Scientist: The target is a carboxypeptidase regulatory-like domain-containing protein from Hymenobacter: MREQEVVHFRTVPGKAPVLFGQVQAVDDAGRYPMATSSVSVDGKVYYTNALGAYRVPVAVGKHQLVVEHTGVRSSRASVKVEPGDSVQVNFYLRYAD

The starting antibody Fv, numbered sequentially along each chain, is: VH: QVQLVESGGGVVQPGRSLRLSCAASGFTVSDYFMHWVRQAPGKGLEWVALIPPGQDQEYYADSVKGRFTISRDNSKNTVYLQVNTLRAEDTALYYCARARISRGGRPTFTFAYWGQGTLVTVSS VL: QSVLTQPPSVSAAPGQMVTISCSGSSSKIGRFYFSWYQHLPGTAPKLLIYDNNKRASGIPDRFSGSKSGTSVTLGITGLQTGDEADYYCGTEIFYKAKVVFGGGTKLTVL

Colleague: All structures and outcomes here come from computational prediction, not from measurement.

Scientist: What does the first round, heavy Tyr59Val/Gly104Tyr with light Phe32Asn/Phe94Trp, do?

Colleague: The predicted effect is strongly negative. Originally, heavy Tyr59 hydrogen-bonds to the backbone of target Ala50, while the two light phenylalanines contact target Met34, Gly71, Val72 and Tyr95. The variant has no reliable pose, and no single edit can be blamed.

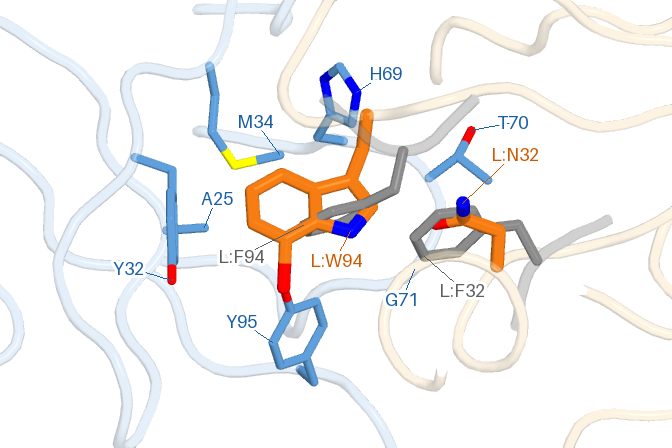
Light Phe94Trp/Phe32Asn near target Met34, Gly71 and Tyr95, with old side chains gray, new ones orange and target residues blue. Each close-up shows one of several predicted models, with close polar atoms joined by dashes; the text follows the consensus of the predictions, so the two can differ.

Scientist: And heavy Phe33Ile with light Tyr95Met?

Colleague: That is expected to be a much weaker binder. It removes aromatic rings that rest against target Thr36 and Tyr47 on the heavy side, and target Tyr32 and Met34 on the light. Where the replacements sit is uncertain.

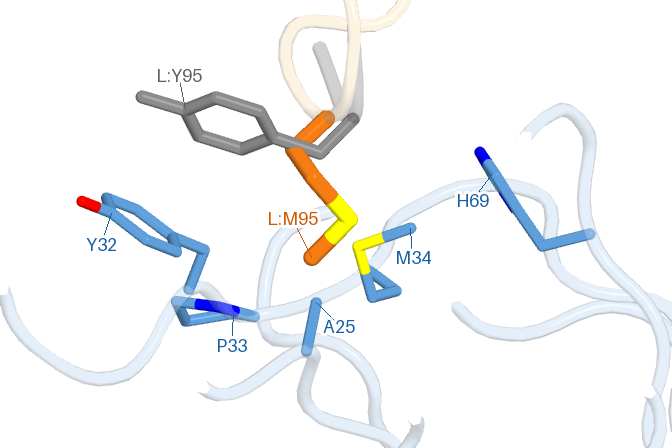
Light Tyr95Met, overlaid on the earlier pose, near target Tyr32 and Met34.

Scientist: What about heavy Phe33Ala/Pro107Asn with light Lys28Tyr/Ala97Glu?

Colleague: The prediction is sharply negative, with no dependable pose. Heavy Phe33, heavy Pro107 and light Ala97 all rest against target Thr36, so the edits may disrupt its nonpolar surroundings.

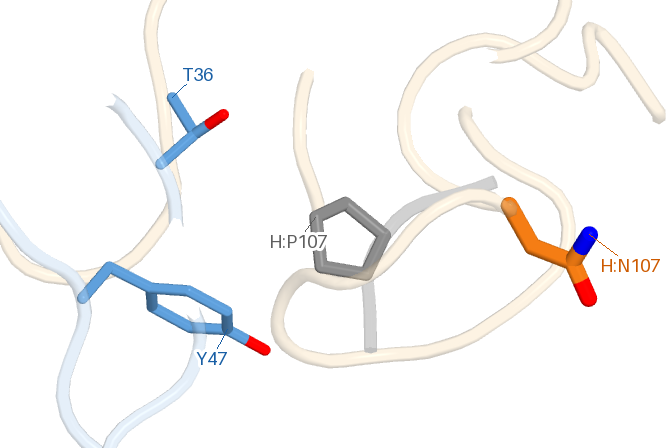
Heavy Pro107Asn, overlaid on the earlier pose, near target Thr36 and Tyr47.

Scientist: Light Tyr95Thr alone, in CDR-L3?

Colleague: The predicted effect is neutral, so the working design stays. Threonine keeps the contact with target Met34 but loses target Tyr32, suggesting this light-chain ring is dispensable.

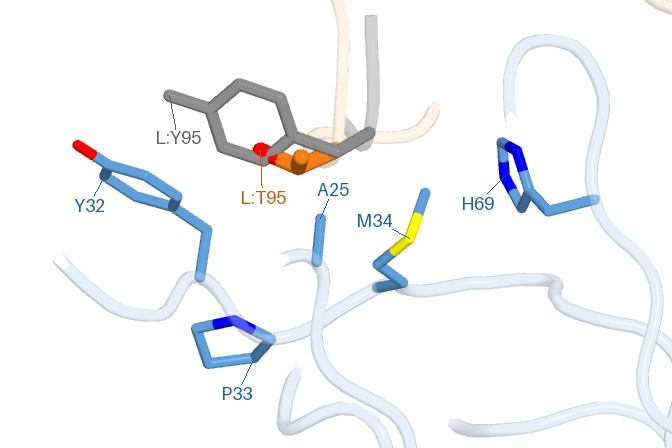
Light Tyr95Thr beside target Tyr32 and Met34.

Scientist: Heavy Phe109Trp, in CDR-H3?

Colleague: Predicted binding is essentially unchanged. Either ring lies against target Thr36, and the larger one finds no additional partner.

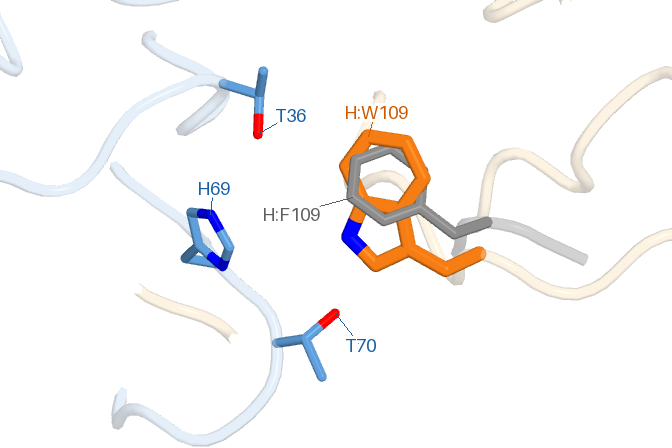
Heavy Phe109Trp beside target Thr36.

Scientist: How does heavy Arg106Asn with light Ala97Tyr fare?

Colleague: A much weaker binder is expected. The arginine lies along target Glu68 and His69, and the alanine against target Thr36. Shortening one or enlarging the other could spoil the fit, but the variant cannot be placed reliably.

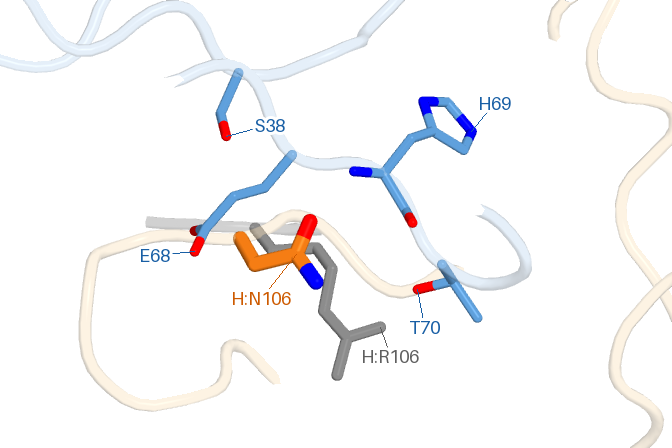
Heavy Arg106Asn near target Glu68 and His69.

Scientist: And heavy Pro53Gln/Arg106Thr with light Glu92Ser/Tyr95Arg?

Colleague: The predicted effect is negative. Three of the original residues supply packing, including heavy Pro53 against target Tyr47. With the new pose uncertain, the cause stays unresolved.

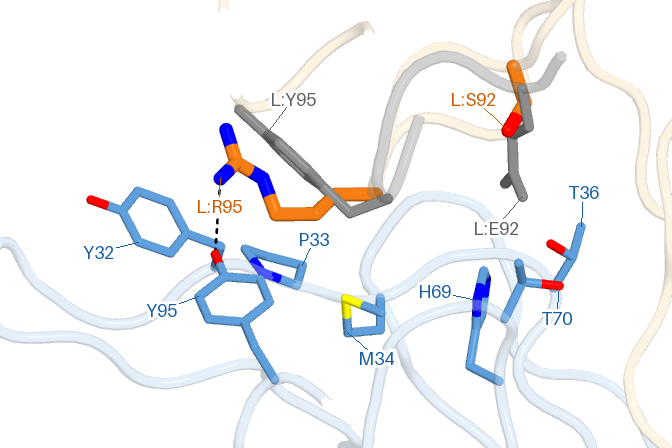
Light Tyr95Arg/Glu92Ser near target Tyr32, Met34 and His69.

Scientist: What does heavy Gly104Ser do in CDR-H3?

Colleague: It is expected to give a stronger binder, which becomes the working design. Glycine only grazes target Ser38 and Val45, whereas serine hydrogen-bonds to target Glu68. A small hydroxyl suits that carboxylate, plausibly explaining the gain. Light Lys28 and Phe94 also gain packing against target Tyr32 and Ala25, respectively.

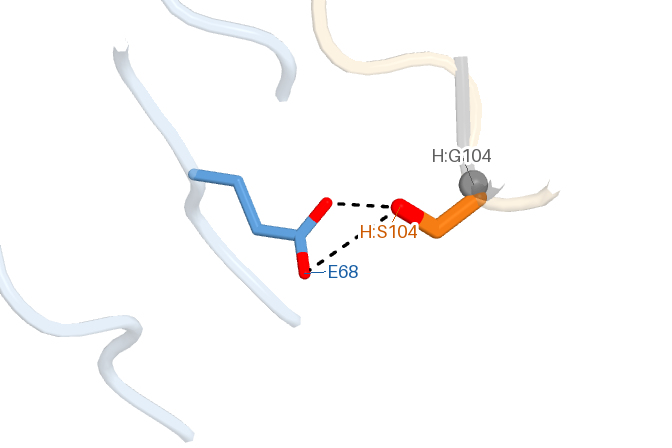
Heavy Gly104Ser beside target Glu68.

Scientist: From there, heavy Phe33Ile/Arg106Glu/Pro107Leu with light Arg31Met?

Colleague: The predicted effect is strongly negative. Heavy Arg106 and the backbone of heavy Pro107 both hydrogen-bond to target Thr70 in the working design. The new glutamate might repel target Glu68, though no trustworthy pose supports this.

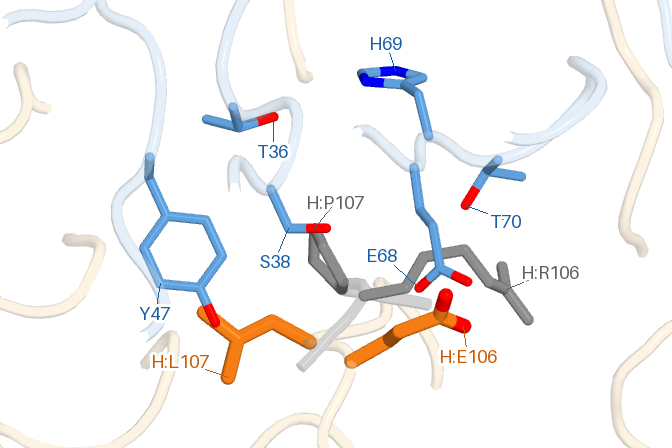
Heavy Pro107Leu/Arg106Glu, overlaid on the earlier pose, near target Tyr47, Glu68 and Thr70.

Scientist: Light Lys28Met/Arg31Phe, both in CDR-L1?

Colleague: The variant is expected to be a far weaker binder. Light Lys28 forms a salt bridge with target Asp27 and hydrogen bonds with target Tyr32 and Tyr95, while light Arg31 leans on that same Tyr95. Neither hydrophobic replacement holds a steady contact, suggesting this patch prefers polar partners.

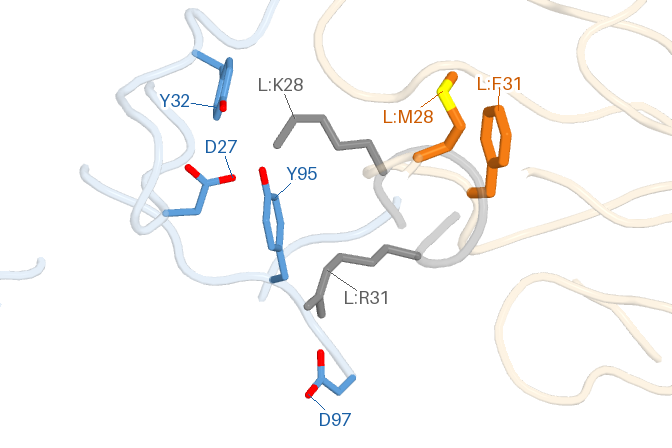
Light Lys28Met/Arg31Phe near target Asp27, Tyr32 and Tyr95.

Scientist: What about heavy Phe33Ile/Ser102Arg/Pro107Leu/Thr110Gly?

Colleague: Predicted binding is much weaker. Heavy Phe33 and Pro107 both touch target Tyr47, while heavy Ser102 and Thr110 have no stable target partner. Altered packing or loop shape could be responsible, but the pose is unresolved.

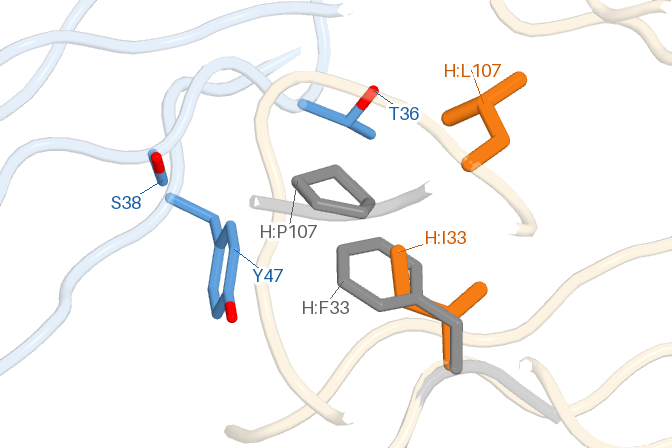
Heavy Pro107Leu/Phe33Ile, overlaid on the earlier pose, near target Thr36 and Tyr47.

Scientist: Light Ala97Ile, in CDR-L3?

Colleague: Its predicted effect is negative, so alanine stays. Isoleucine keeps target Thr36 and adds target Ala35, but light Glu92 loses its hydrogen bond to target His69, and light Phe94 loses target Ala25 and Val72. The branched bulk seems to unsettle its loop neighbors.

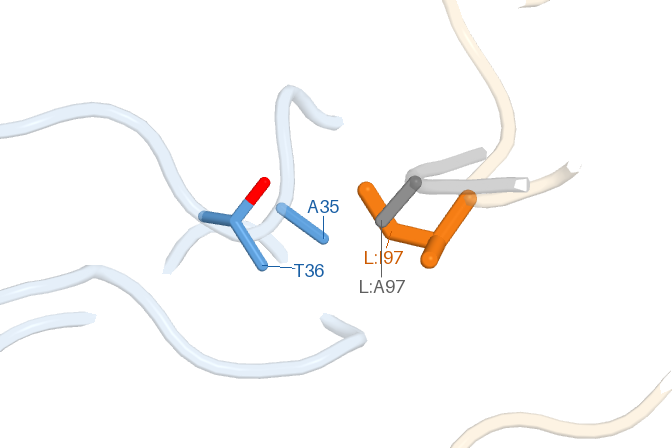
Light Ala97Ile beside target Ala35 and Thr36.

Scientist: How about heavy Gln57Glu/Arg106Met?

Colleague: The predicted effect is positive, and both edits join the working design. In CDR-H2, glutamate keeps the packing against target Ala50 and adds a hydrogen bond to its backbone. Methionine preserves contact with target Glu68 and His69, trading the hydrogen bond to target Thr70 for packing. Length may matter more than charge there, though neither edit is isolated.

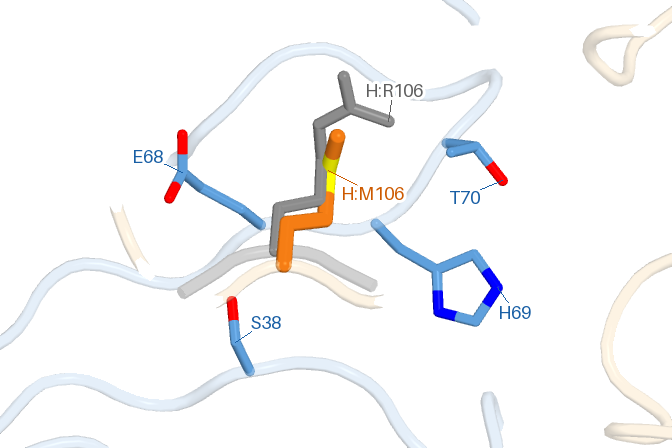
Heavy Arg106Met beside target Glu68, His69 and Thr70.

Scientist: Light Phe94Tyr?

Colleague: That is expected to be a weaker binder. Phenylalanine contacts target Ala25, Met34 and Tyr95; tyrosine retains only the last. Its hydroxyl probably suits this largely nonpolar patch poorly.

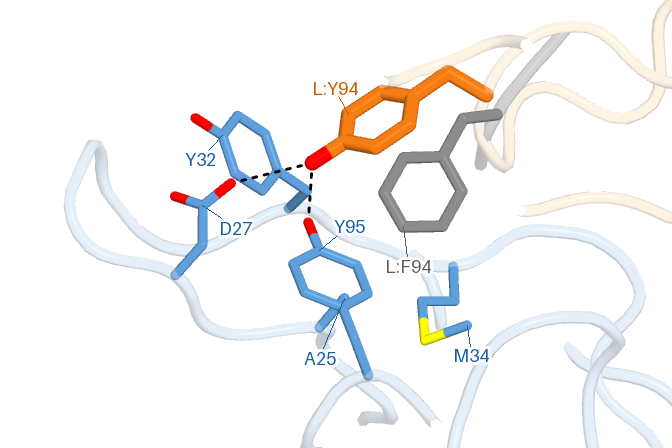
Light Phe94Tyr near target Ala25, Met34 and Tyr95.

Scientist: And light Glu92Tyr/Phe94Tyr together?

Colleague: The prediction is strongly negative. Light Tyr92 replaces a hydrogen bond to target His69 with packing, and hydrogen-bonds to target Thr36. Light Tyr94 keeps target Ala25 and Met34 but loses target Tyr95. Heavy Glu57, Met106 and Pro107 also lose packing, so the pair may shift the wider interface.

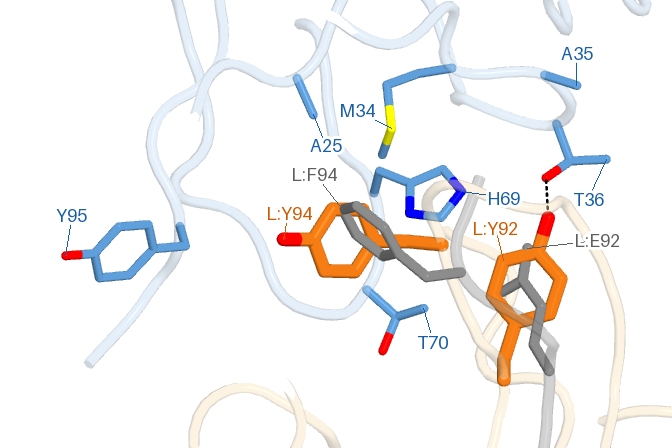
Light Glu92Tyr/Phe94Tyr near target Met34, Thr36 and His69.

Scientist: Light Glu92Thr?

Colleague: A weaker binder is expected. Threonine loses the hydrogen bond to target His69 and merely brushes target Thr70, perhaps because it is too short. Heavy Met106 and light Tyr33 also lose their packing against target Thr70.

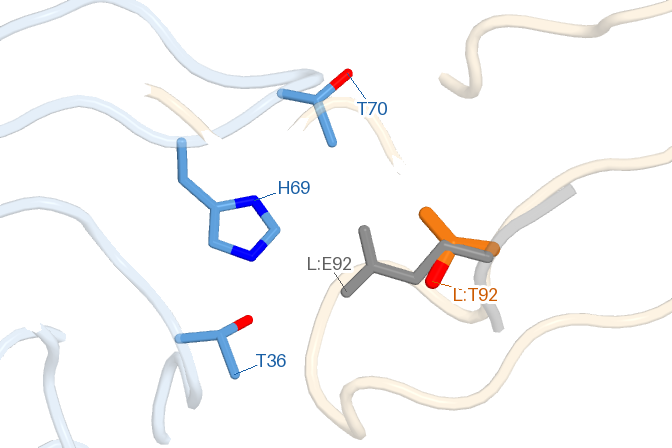
Light Glu92Thr near target His69 and Thr70.

Scientist: What about heavy Pro52Val with light Ile29Phe/Arg31His/Glu92Tyr?

Colleague: The predicted effect is positive, and all four are kept. Heavy Val52 gains contact with target Tyr47, as does heavy Gln55. Light His31 stays against target Tyr95 and adds a hydrogen bond to target Asp97. Light Tyr92 exchanges the hydrogen bond to target His69 for one to target Thr36, and packs against both. Light position 29 has no steady target contact before or after. The gains apparently outweigh heavy Glu57 losing target Ala50 and heavy Met106 losing target Thr70, but no edit earns the credit alone.

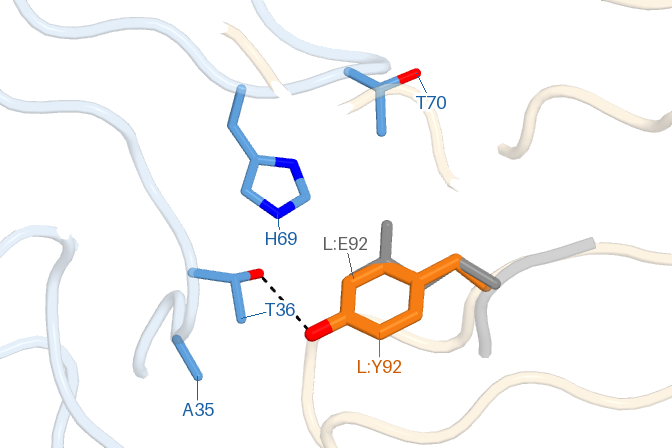
Light Glu92Tyr beside target Thr36 and His69.

Scientist: Which design is best overall?

Colleague: The one carrying heavy Pro52Val/Gln57Glu/Gly104Ser/Arg106Met and light Ile29Phe/Arg31His/Glu92Tyr. Its interface is confidently modelled, and it is expected to be a much stronger binder than the start: VH: QVQLVESGGGVVQPGRSLRLSCAASGFTVSDYFMHWVRQAPGKGLEWVALIVPGQDEEYYADSVKGRFTISRDNSKNTVYLQVNTLRAEDTALYYCARARISRSGMPTFTFAYWGQGTLVTVSS VL: QSVLTQPPSVSAAPGQMVTISCSGSSSKFGHFYFSWYQHLPGTAPKLLIYDNNKRASGIPDRFSGSKSGTSVTLGITGLQTGDEADYYCGTYIFYKAKVVFGGGTKLTVL

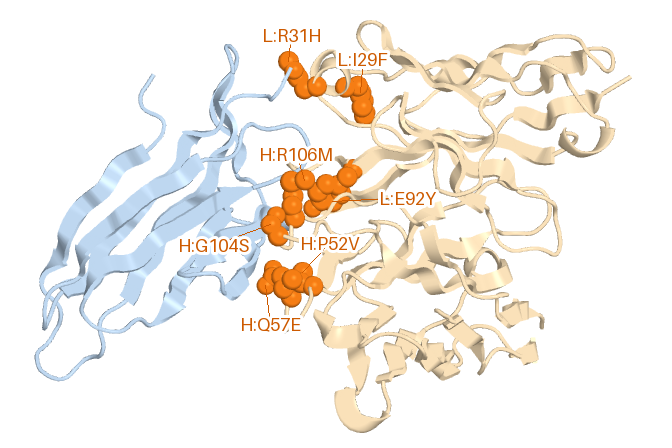
The final complex, target pale blue and binder pale orange, with side chains that differ from the start as orange spheres.

Scientist: What does this target want from a binder?

Colleague: On the heavy chain, the predictions favor nonpolar packing from Phe33, Val52 and Pro53 around target Tyr47, with heavy Tyr59 at target Ala50. They favor a small hydrogen-bond donor at heavy 104 for target Glu68, and a long side chain at heavy 106 along target Glu68 and His69.

On the light chain, they favor lysine at 28 for target Asp27, a polar residue such as histidine at 31 near target Tyr95 and Asp97, and phenylalanine at 94 for target Ala25 and Met34. Light 92 appears to need enough reach for target His69, although tyrosine there features in both a gain and a loss.

They disfavor tyrosine at light 94, threonine at light 92, isoleucine at light 97 and a hydrophobic pair at light 28 and 31. Every variant replacing heavy Phe33 or Pro107 is also predicted to bind much more weakly, though always with other edits present.